Client: A histidine on one of my target's helices lies against the binder, in a site that also includes two arginines. The target is a TIGR01244 family phosphatase from Aurantiacibacter, and the binder is a 65-residue minibinder.

Target sequence: MEPTKLSETLSVAGQVTAEEVEQLAEAGFKSIICNRPDDEEPGQPDFADIAAAAQAQGMEVRHIPVDAMHPVEMQKDEFARALAEMPAPVLAYCRTGNRCTMLHHAVSG

Starting binder: QQPTAEERSEFLEKQVRFFRRYRDAKRQGRAEEMAEEYDEFMAEARQYFDDADIRLAIRYVESEQ

Predicted complex (target, then binder):
Amino acid sequence: MEPTKLSETLSVAGQVTAEEVEQLAEAGFKSIICNRPDDEEPGQPDFADIAAAAQAQGMEVRHIPVDAMHPVEMQKDEFARALAEMPAPVLAYCRTGNRCTMLHHAVSG
Amino acid sequence: QQPTAEERSEFLEKQVRFFRRYRDAKRQGRAEEMAEEYDEFMAEARQYFDDADIRLAIRYVESEQ
């Protein structure tokens, strides 16, 4: 997976694996935000497994899922608070990075 | 073949602008004037995003104050 940098503090990506979390820590990322609900696709890593991998690396992790029931306009304030509170640099992910990018647009104005 | 993450990010900005124009036209009762342009835009957008993501973008644009 290759993160796309959207700001000095935020990069986005598609779905990450537990192995990739270790690589993100090695690259200097301090925090992960997951914008993907669990169980969107067969074989999708559970958020809990990604969170465990992140915590094992000393990273902070939050789950702020976005979907039709929890759309961008509902979740954007929590996303903004997470970006303000969590140590940078932050990696946000969903299936493709698109929902993360939409949240970024929503909070950056 | 597949767009890069940077290309998707650039297209998202174009997509937000297009859906704002369409939203405004729809609110003025002029959506039919854009029907062909809308269909062409949607075909282009599907090269970058799946339908669920596009619907989330539309919904966000319609929710803006």

Consultant: The structures and binding changes here are all computed by a model, not measured. The binder's first helix meets that histidine, His105, while its third helix and the preceding loop meet Arg95 and Arg99. Each design is compared with the baseline, the best so far.

Client: The binder's Ala5, in helix 1, touches target Thr4. In helix 3, Arg59 contacts target Ala68 and Pro71 and forms a salt bridge with Glu73, which binder Ser63 also touches. A5Y+R59S+S63F: keep or toss, binding-wise?

Consultant: Toss; predicted binding worsens. No reliable pose emerges. Losing the salt bridge or adding two bulky rings could be responsible.

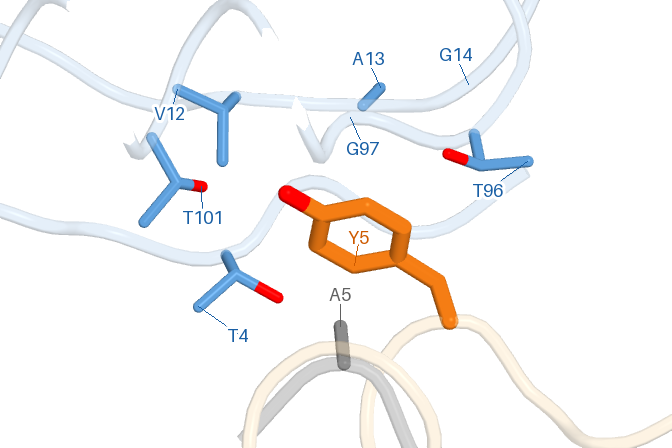
A5Y, with the old side chain gray, the new one orange and target residues, including Thr4, Val12 and Thr96, blue. Dashes in these pictures mark polar contacts in a single prediction; some don't hold up in repeat predictions, and the text doesn't count them.

Client: In helix 1, Ala5 rests on target Thr4, and Val16 has no steady partner. Briefly: A5T+V16L and binding?

Consultant: Improves it, in the prediction, so this becomes the baseline. Thr5 hydrogen-bonds to the target's Thr96 backbone, and Leu16 reaches His105. The added hydroxyl, the longer hydrophobic side chain or both may help.

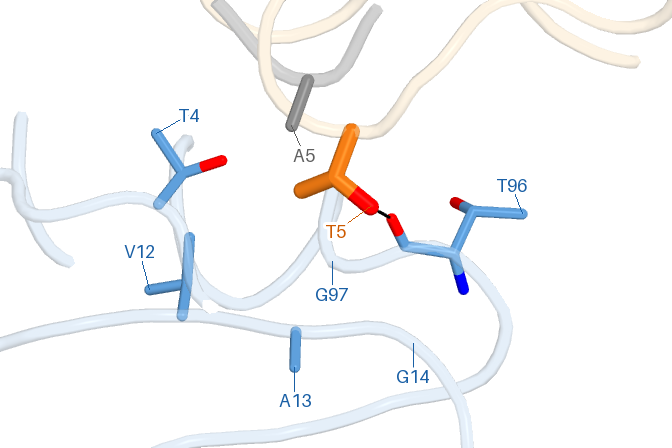
A5T near target Thr4, Thr96 and Gly97.

Client: Helix 1's Arg8 now touches target Thr96, and Glu13 touches His105; helix 3's Ala57 grazes Met102. Is R8K+E13L+A57G better, worse or the same as the baseline?

Consultant: Far worse, as modelled, with no dependable placement. Glycine may loosen helix 3, but its effect is not isolated.

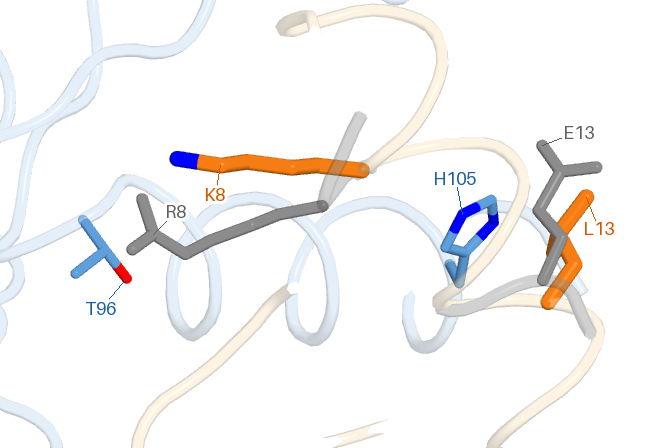
E13L and R8K with target Thr96 and His105.

Client: Take Arg8 and Glu13 again, plus the binder's Leu16, which lies on target His105. If R8F+E13R+L16F were made, would binding suffer?

Consultant: Yes, predicted binding would suffer badly, and the pose is uncertain. Two new rings and a charge reversal may be too much for this helix face.

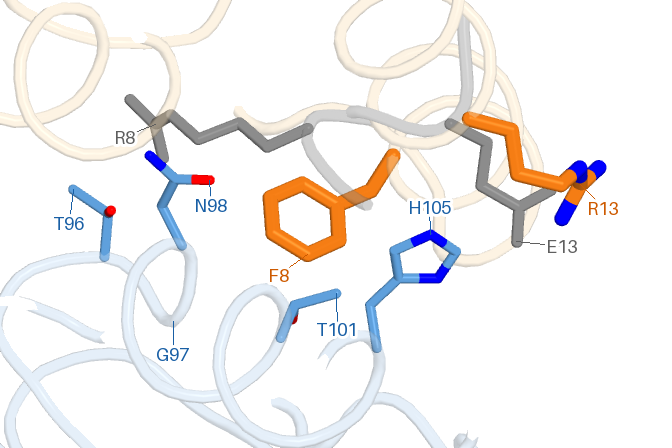
R8F and E13R near target Thr96, Asn98 and His105.

Client: Glu13 meets target His105, Arg20 on the same helix has no stable contact, and the binder's loop residue Phe49 sits on target Asn98. True or false: E13G+R20E+F49W would boost affinity.

Consultant: True; predicted affinity rises sharply, giving a new baseline. Trp49 stays on Asn98, Gly13 loses its contact, and Glu20 brushes His105. The binder shifts: Thr5 and Arg8 leave target Thr96, Ser9 hydrogen-bonds to target Thr4, and Leu12 settles on Thr4 and Gly97. The larger tryptophan ring may favor this seating, though any of the replacements could contribute.

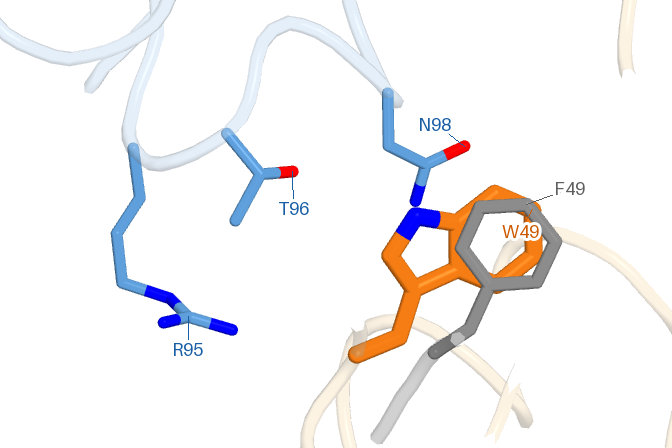
F49W beside target Arg95, Thr96 and Asn98.

Client: The binder's Gln2, near its tip, and Glu33, in helix 2, lack steady contacts, while Trp49 covers Asn98. Does Q2E+E33P+W49A give better affinity than the baseline has?

Consultant: No, much poorer predicted affinity, and no trustworthy pose. Alanine removes the ring, and proline may disrupt helix 2.

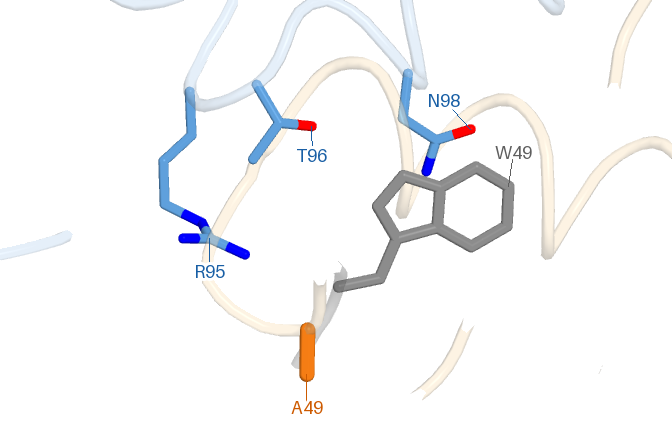
W49A, laid onto the earlier design's pose, with target Arg95, Thr96 and Asn98.

Client: Helix 1's Arg27 skims target Gly109. In helix 3, Asp53 pairs with target Arg95 and Arg99, and Leu56 leans on Asp67 and Arg99. R27A+D53V+L56V: keep or toss?

Consultant: Toss; computed binding worsens greatly, and the binder's position is unresolved. Valine cannot form aspartate's salt bridges and is less suited to a helix than leucine; either may matter.

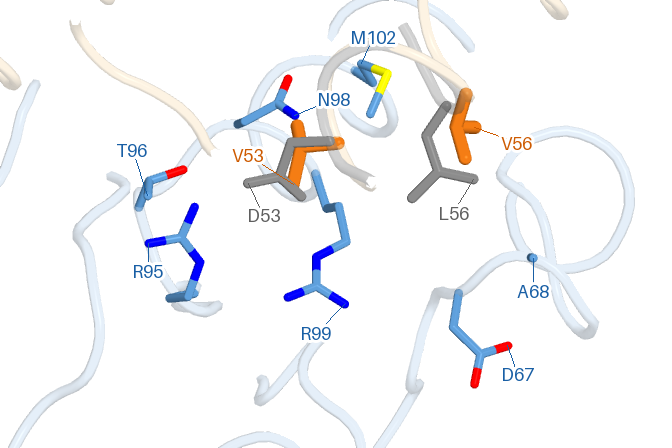
L56V and D53V, laid onto the earlier design's pose, near target Asp67, Arg95 and Arg99.

Client: The binder's Arg8 now lacks a steady partner. Gln15, also in helix 1, hydrogen-bonds to target Asn98 and touches Thr101, and Trp49 meets Asn98 too. Briefly: R8N+Q15M+W49A and binding?

Consultant: Impairs it severely, by prediction. None of the new residues holds a contact, and the binder slides, bringing Leu12 and Leu16 onto target Met102. Removing two partners of Asn98 together is a likely cause.

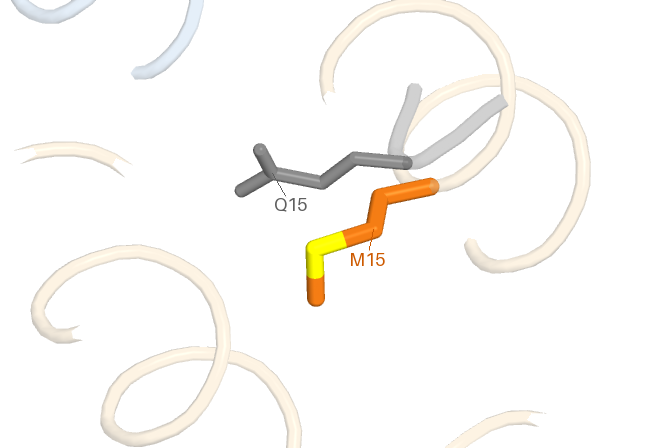
Q15M, with the old binder laid onto the new pose and no target residue near enough to draw.

Client: Helix 1's Phe19 lies against target Met102 and His105, with a backbone hydrogen bond to the latter, and Trp49 lies against Asn98. Is F19M+W49A better, worse or the same?

Consultant: Far worse, in the model, which finds no convincing arrangement. Losing aromatic packing in two places could explain it.

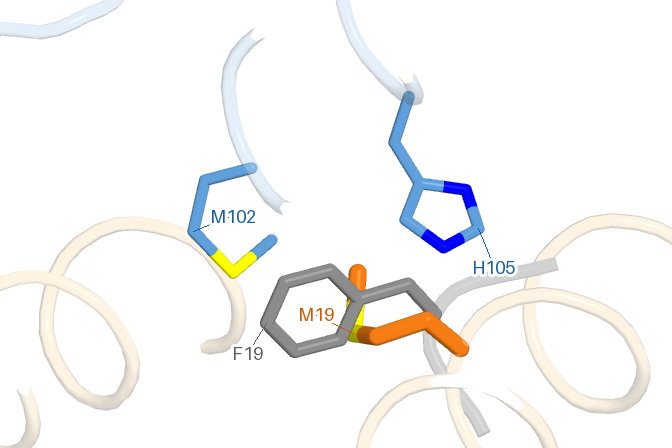
F19M with target Met102 and His105.

Client: Helix 1's Leu12 contacts target Thr4 and Gly97. In the binder's loops, Asp50 pairs with Arg95, and Glu64 just reaches His105. If L12P+D50L+E64K were made, would binding suffer?

Consultant: Yes, it is expected to suffer heavily. The pose is unreliable, but proline probably distorts helix 1, and leucine cannot replace Asp50's charge.

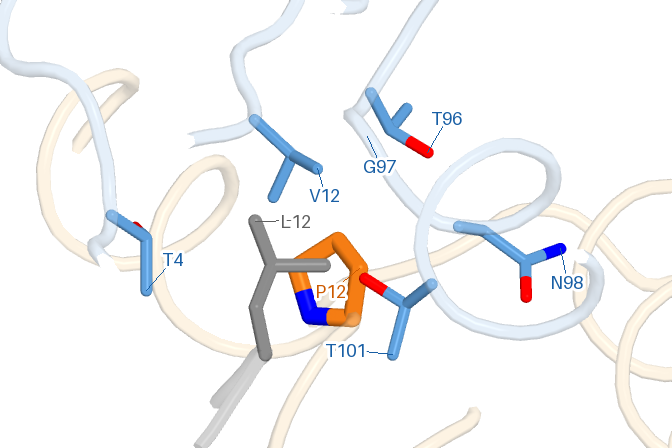
L12P, laid onto the earlier design's pose, near target Thr4, Val12 and Gly97.

Client: The binder's Leu12 sits on Thr4 and Gly97, and its Leu56 on Asp67 and Arg99. True or false: L12T+L56Y would boost affinity.

Consultant: False; predicted affinity drops steeply, with no settled pose. Threonine may fit leucine's spot poorly, or tyrosine may crowd helix 3 against the target.

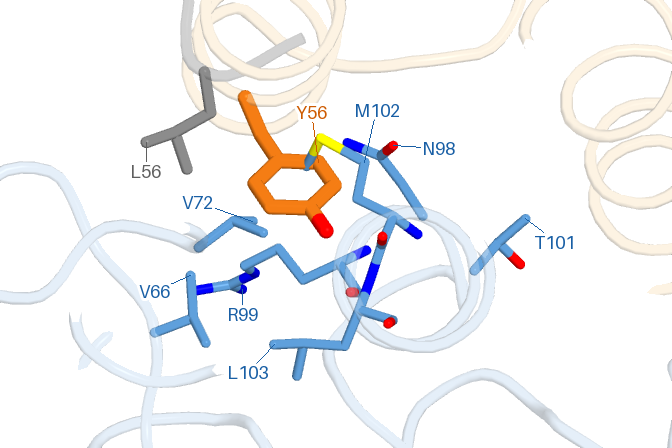
L56Y, laid onto the earlier design's pose, near target Val72, Arg99 and Met102.

Client: The binder's Gln2 has no regular partner, Phe19 meets Met102 and His105, and Trp49 meets Asn98. Does Q2E+F19M+W49A give better affinity than the baseline has?

Consultant: No, far poorer modelled affinity, again without a credible pose. Adding a charge at the tip does not rescue F19M+W49A, presumably because both rings are still missing.

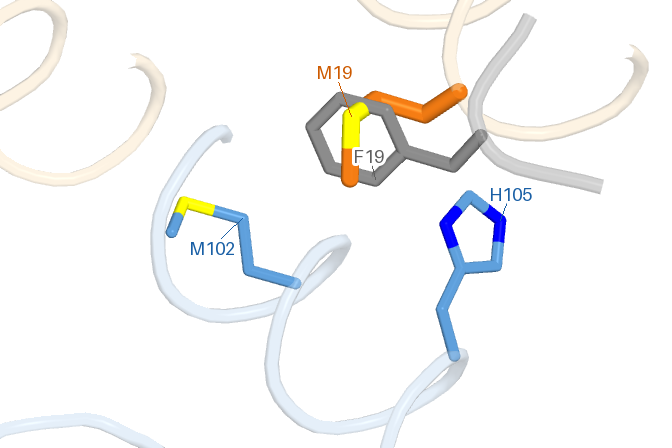
F19M beside target Met102 and His105.

Client: In helix 1, Leu12 touches target Thr4 and Gly97, while Arg23 rests on His105 and hydrogen-bonds to its backbone. The binder's Glu64 grazes that histidine. L12Y+R23T+E64G: keep or toss?

Consultant: Toss; predicted binding is much worse. Tyr12 keeps leucine's partners and adds target Val12 and a hydrogen bond to Thr96's backbone. But Thr23 scarcely reaches His105, Gly64 holds no contact, and the binder's Gln15 and Phe19 each lose a hydrogen bond. These losses may outweigh the gains.

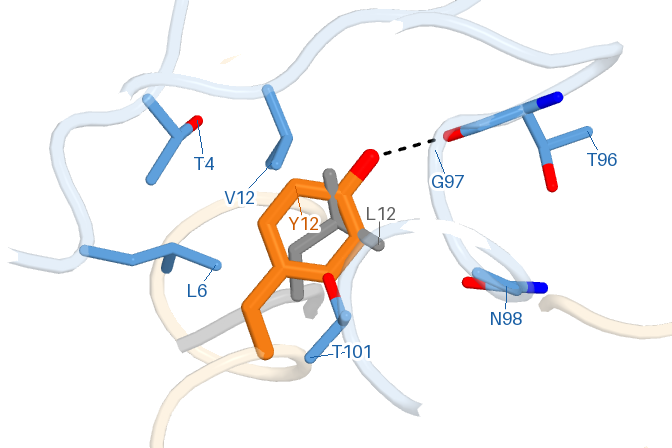
L12Y among target Thr4, Val12, Thr96 and Gly97.

Client: Glu6 and Gly13 in helix 1, and Met42 in helix 2, all lack steady target contacts. Briefly: E6R+G13E+M42L and binding?

Consultant: Improves it, as computed, and this becomes the baseline. The restored Glu13 now touches target Thr4, while Arg6 and Leu42 stay off the interface. The binder's Asp53 gains hydrogen bonds to Thr96 and Asn98. Replacing glycine may steady helix 1, though the other replacements could help indirectly.

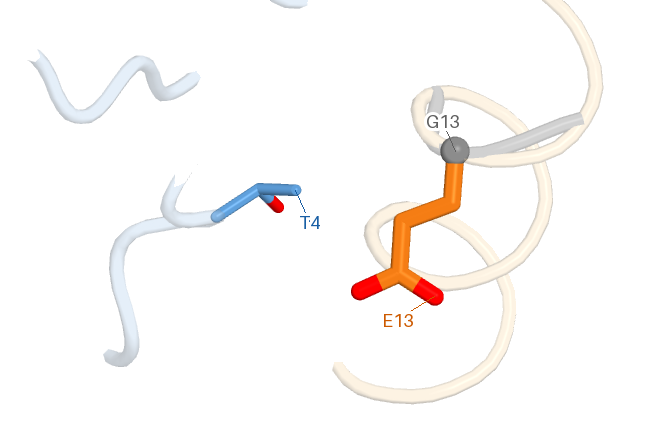
G13E next to target Thr4.

Client: The binder's Phe19 lies on Met102 and His105, and Glu20 brushes His105. Helix 3's Arg59 hydrogen-bonds to the target's Ala68 backbone and touches Pro71. Is F19L+E20L+R59M better, worse or the same?

Consultant: Much worse, by prediction. Neither new leucine keeps a contact, and Met59 retains only Pro71. The binder shifts, taking Ser9 and Leu12 off target Thr4. Hydrophobic side chains alone seem unable to replace the ring, the arginine's hydrogen bond or both.

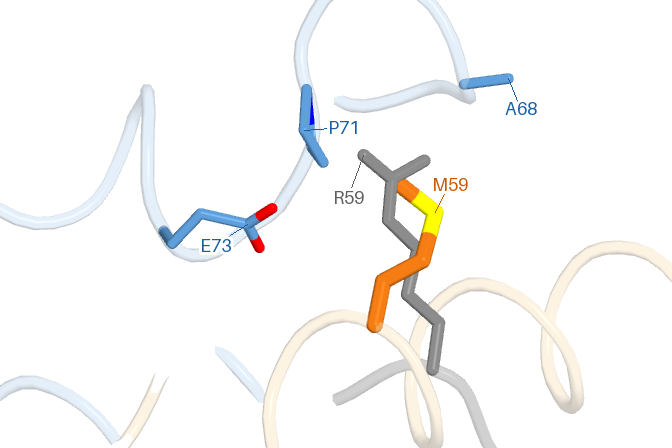
R59M with target Ala68, Pro71 and Glu73.

Client: Helix 1's Leu12 rests on target Thr4 and Gly97, and the loop's Trp49 on Thr96 and Asn98. Helix 3's Asp53 bridges target Arg95 and Arg99 and hydrogen-bonds to Thr96 and Asn98. If L12F+W49F+D53L were made, would binding suffer?

Consultant: Yes, predicted binding would suffer greatly, and the binder cannot be placed with confidence. Leucine has no charge to offer the two arginines, a plausible cause, though either phenylalanine may also fit poorly.

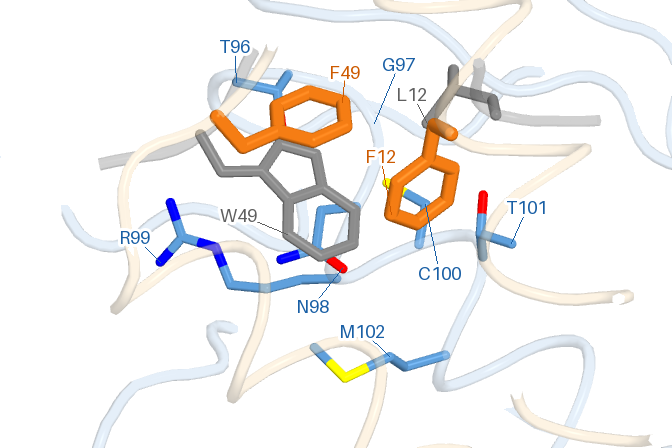
L12F and W49F, laid onto the earlier design's pose, near target Thr96, Gly97 and Asn98.

Client: Helix 2's Tyr48 lightly touches target Arg95 and Thr96. The binder's Asp53 has the contacts I just described, and its Arg59 holds Ala68 and Pro71. True or false: Y48N+D53E+R59Y would boost affinity.

Consultant: False; predicted affinity falls sharply. Glu53 keeps the salt bridges and the Thr96 bond, but not the backbone bond to Asn98. Asn48 loses contact, and Tyr59 meets Pro71 and Glu73 without bonding to Ala68. The lost hydrogen bonds may matter even with the charge pairing intact.

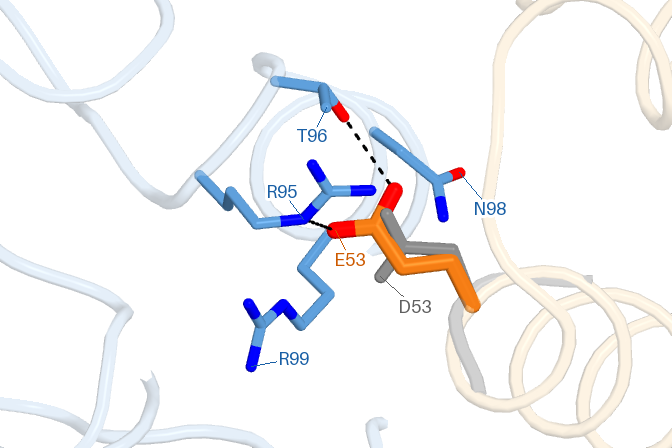
D53E with target Arg95, Thr96, Asn98 and Arg99.

Client: Which design is best overall?

Consultant: The baseline set by E6R+G13E+M42L. It has a confidently modelled interface and is predicted to bind far better than the starting binder. With Glu13 restored, its net changes are A5T+E6R+V16L+R20E+M42L+F49W.

Final binder: QQPTTRERSEFLEKQLRFFERYRDAKRQGRAEEMAEEYDEFLAEARQYWDDADIRLAIRYVESEQ

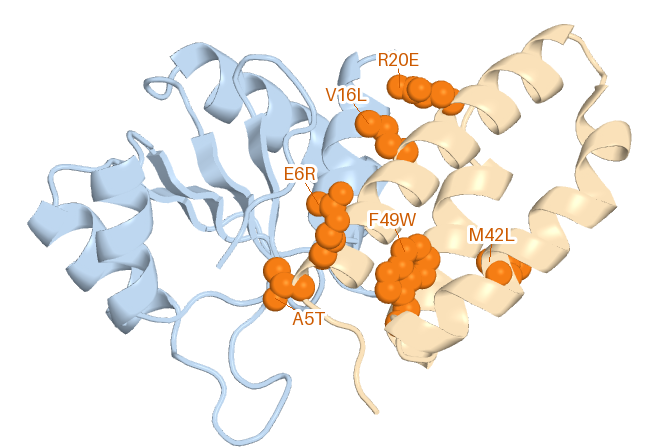
The whole final complex, with the target pale blue, the binder pale orange and the side chains that differ from the start as orange spheres.

Client: So what does this target want from a binder?

Consultant: The predictions favor a first helix that surrounds target His105 with a leucine at 16, an aromatic ring at 19 and a hydrogen-bonding arginine at 23, joined by Tyr60 from helix 3. They also favor a leucine at 12 against target Thr4 and Gly97, and a polar Gln15 and broad Trp49 against Asn98. Aspartates at 50 and 53 answer the target's arginines, Leu56 leans on Asp67 and Arg99, and Arg59 bonds to the Ala68 backbone.

They argue against removing the rings at 19 and 49, making either aspartate hydrophobic, changing the size of Leu12 or Leu56, replacing Arg59, or putting proline in a helix. Every design combines replacements, so each of these preferences is an inference rather than an isolated effect.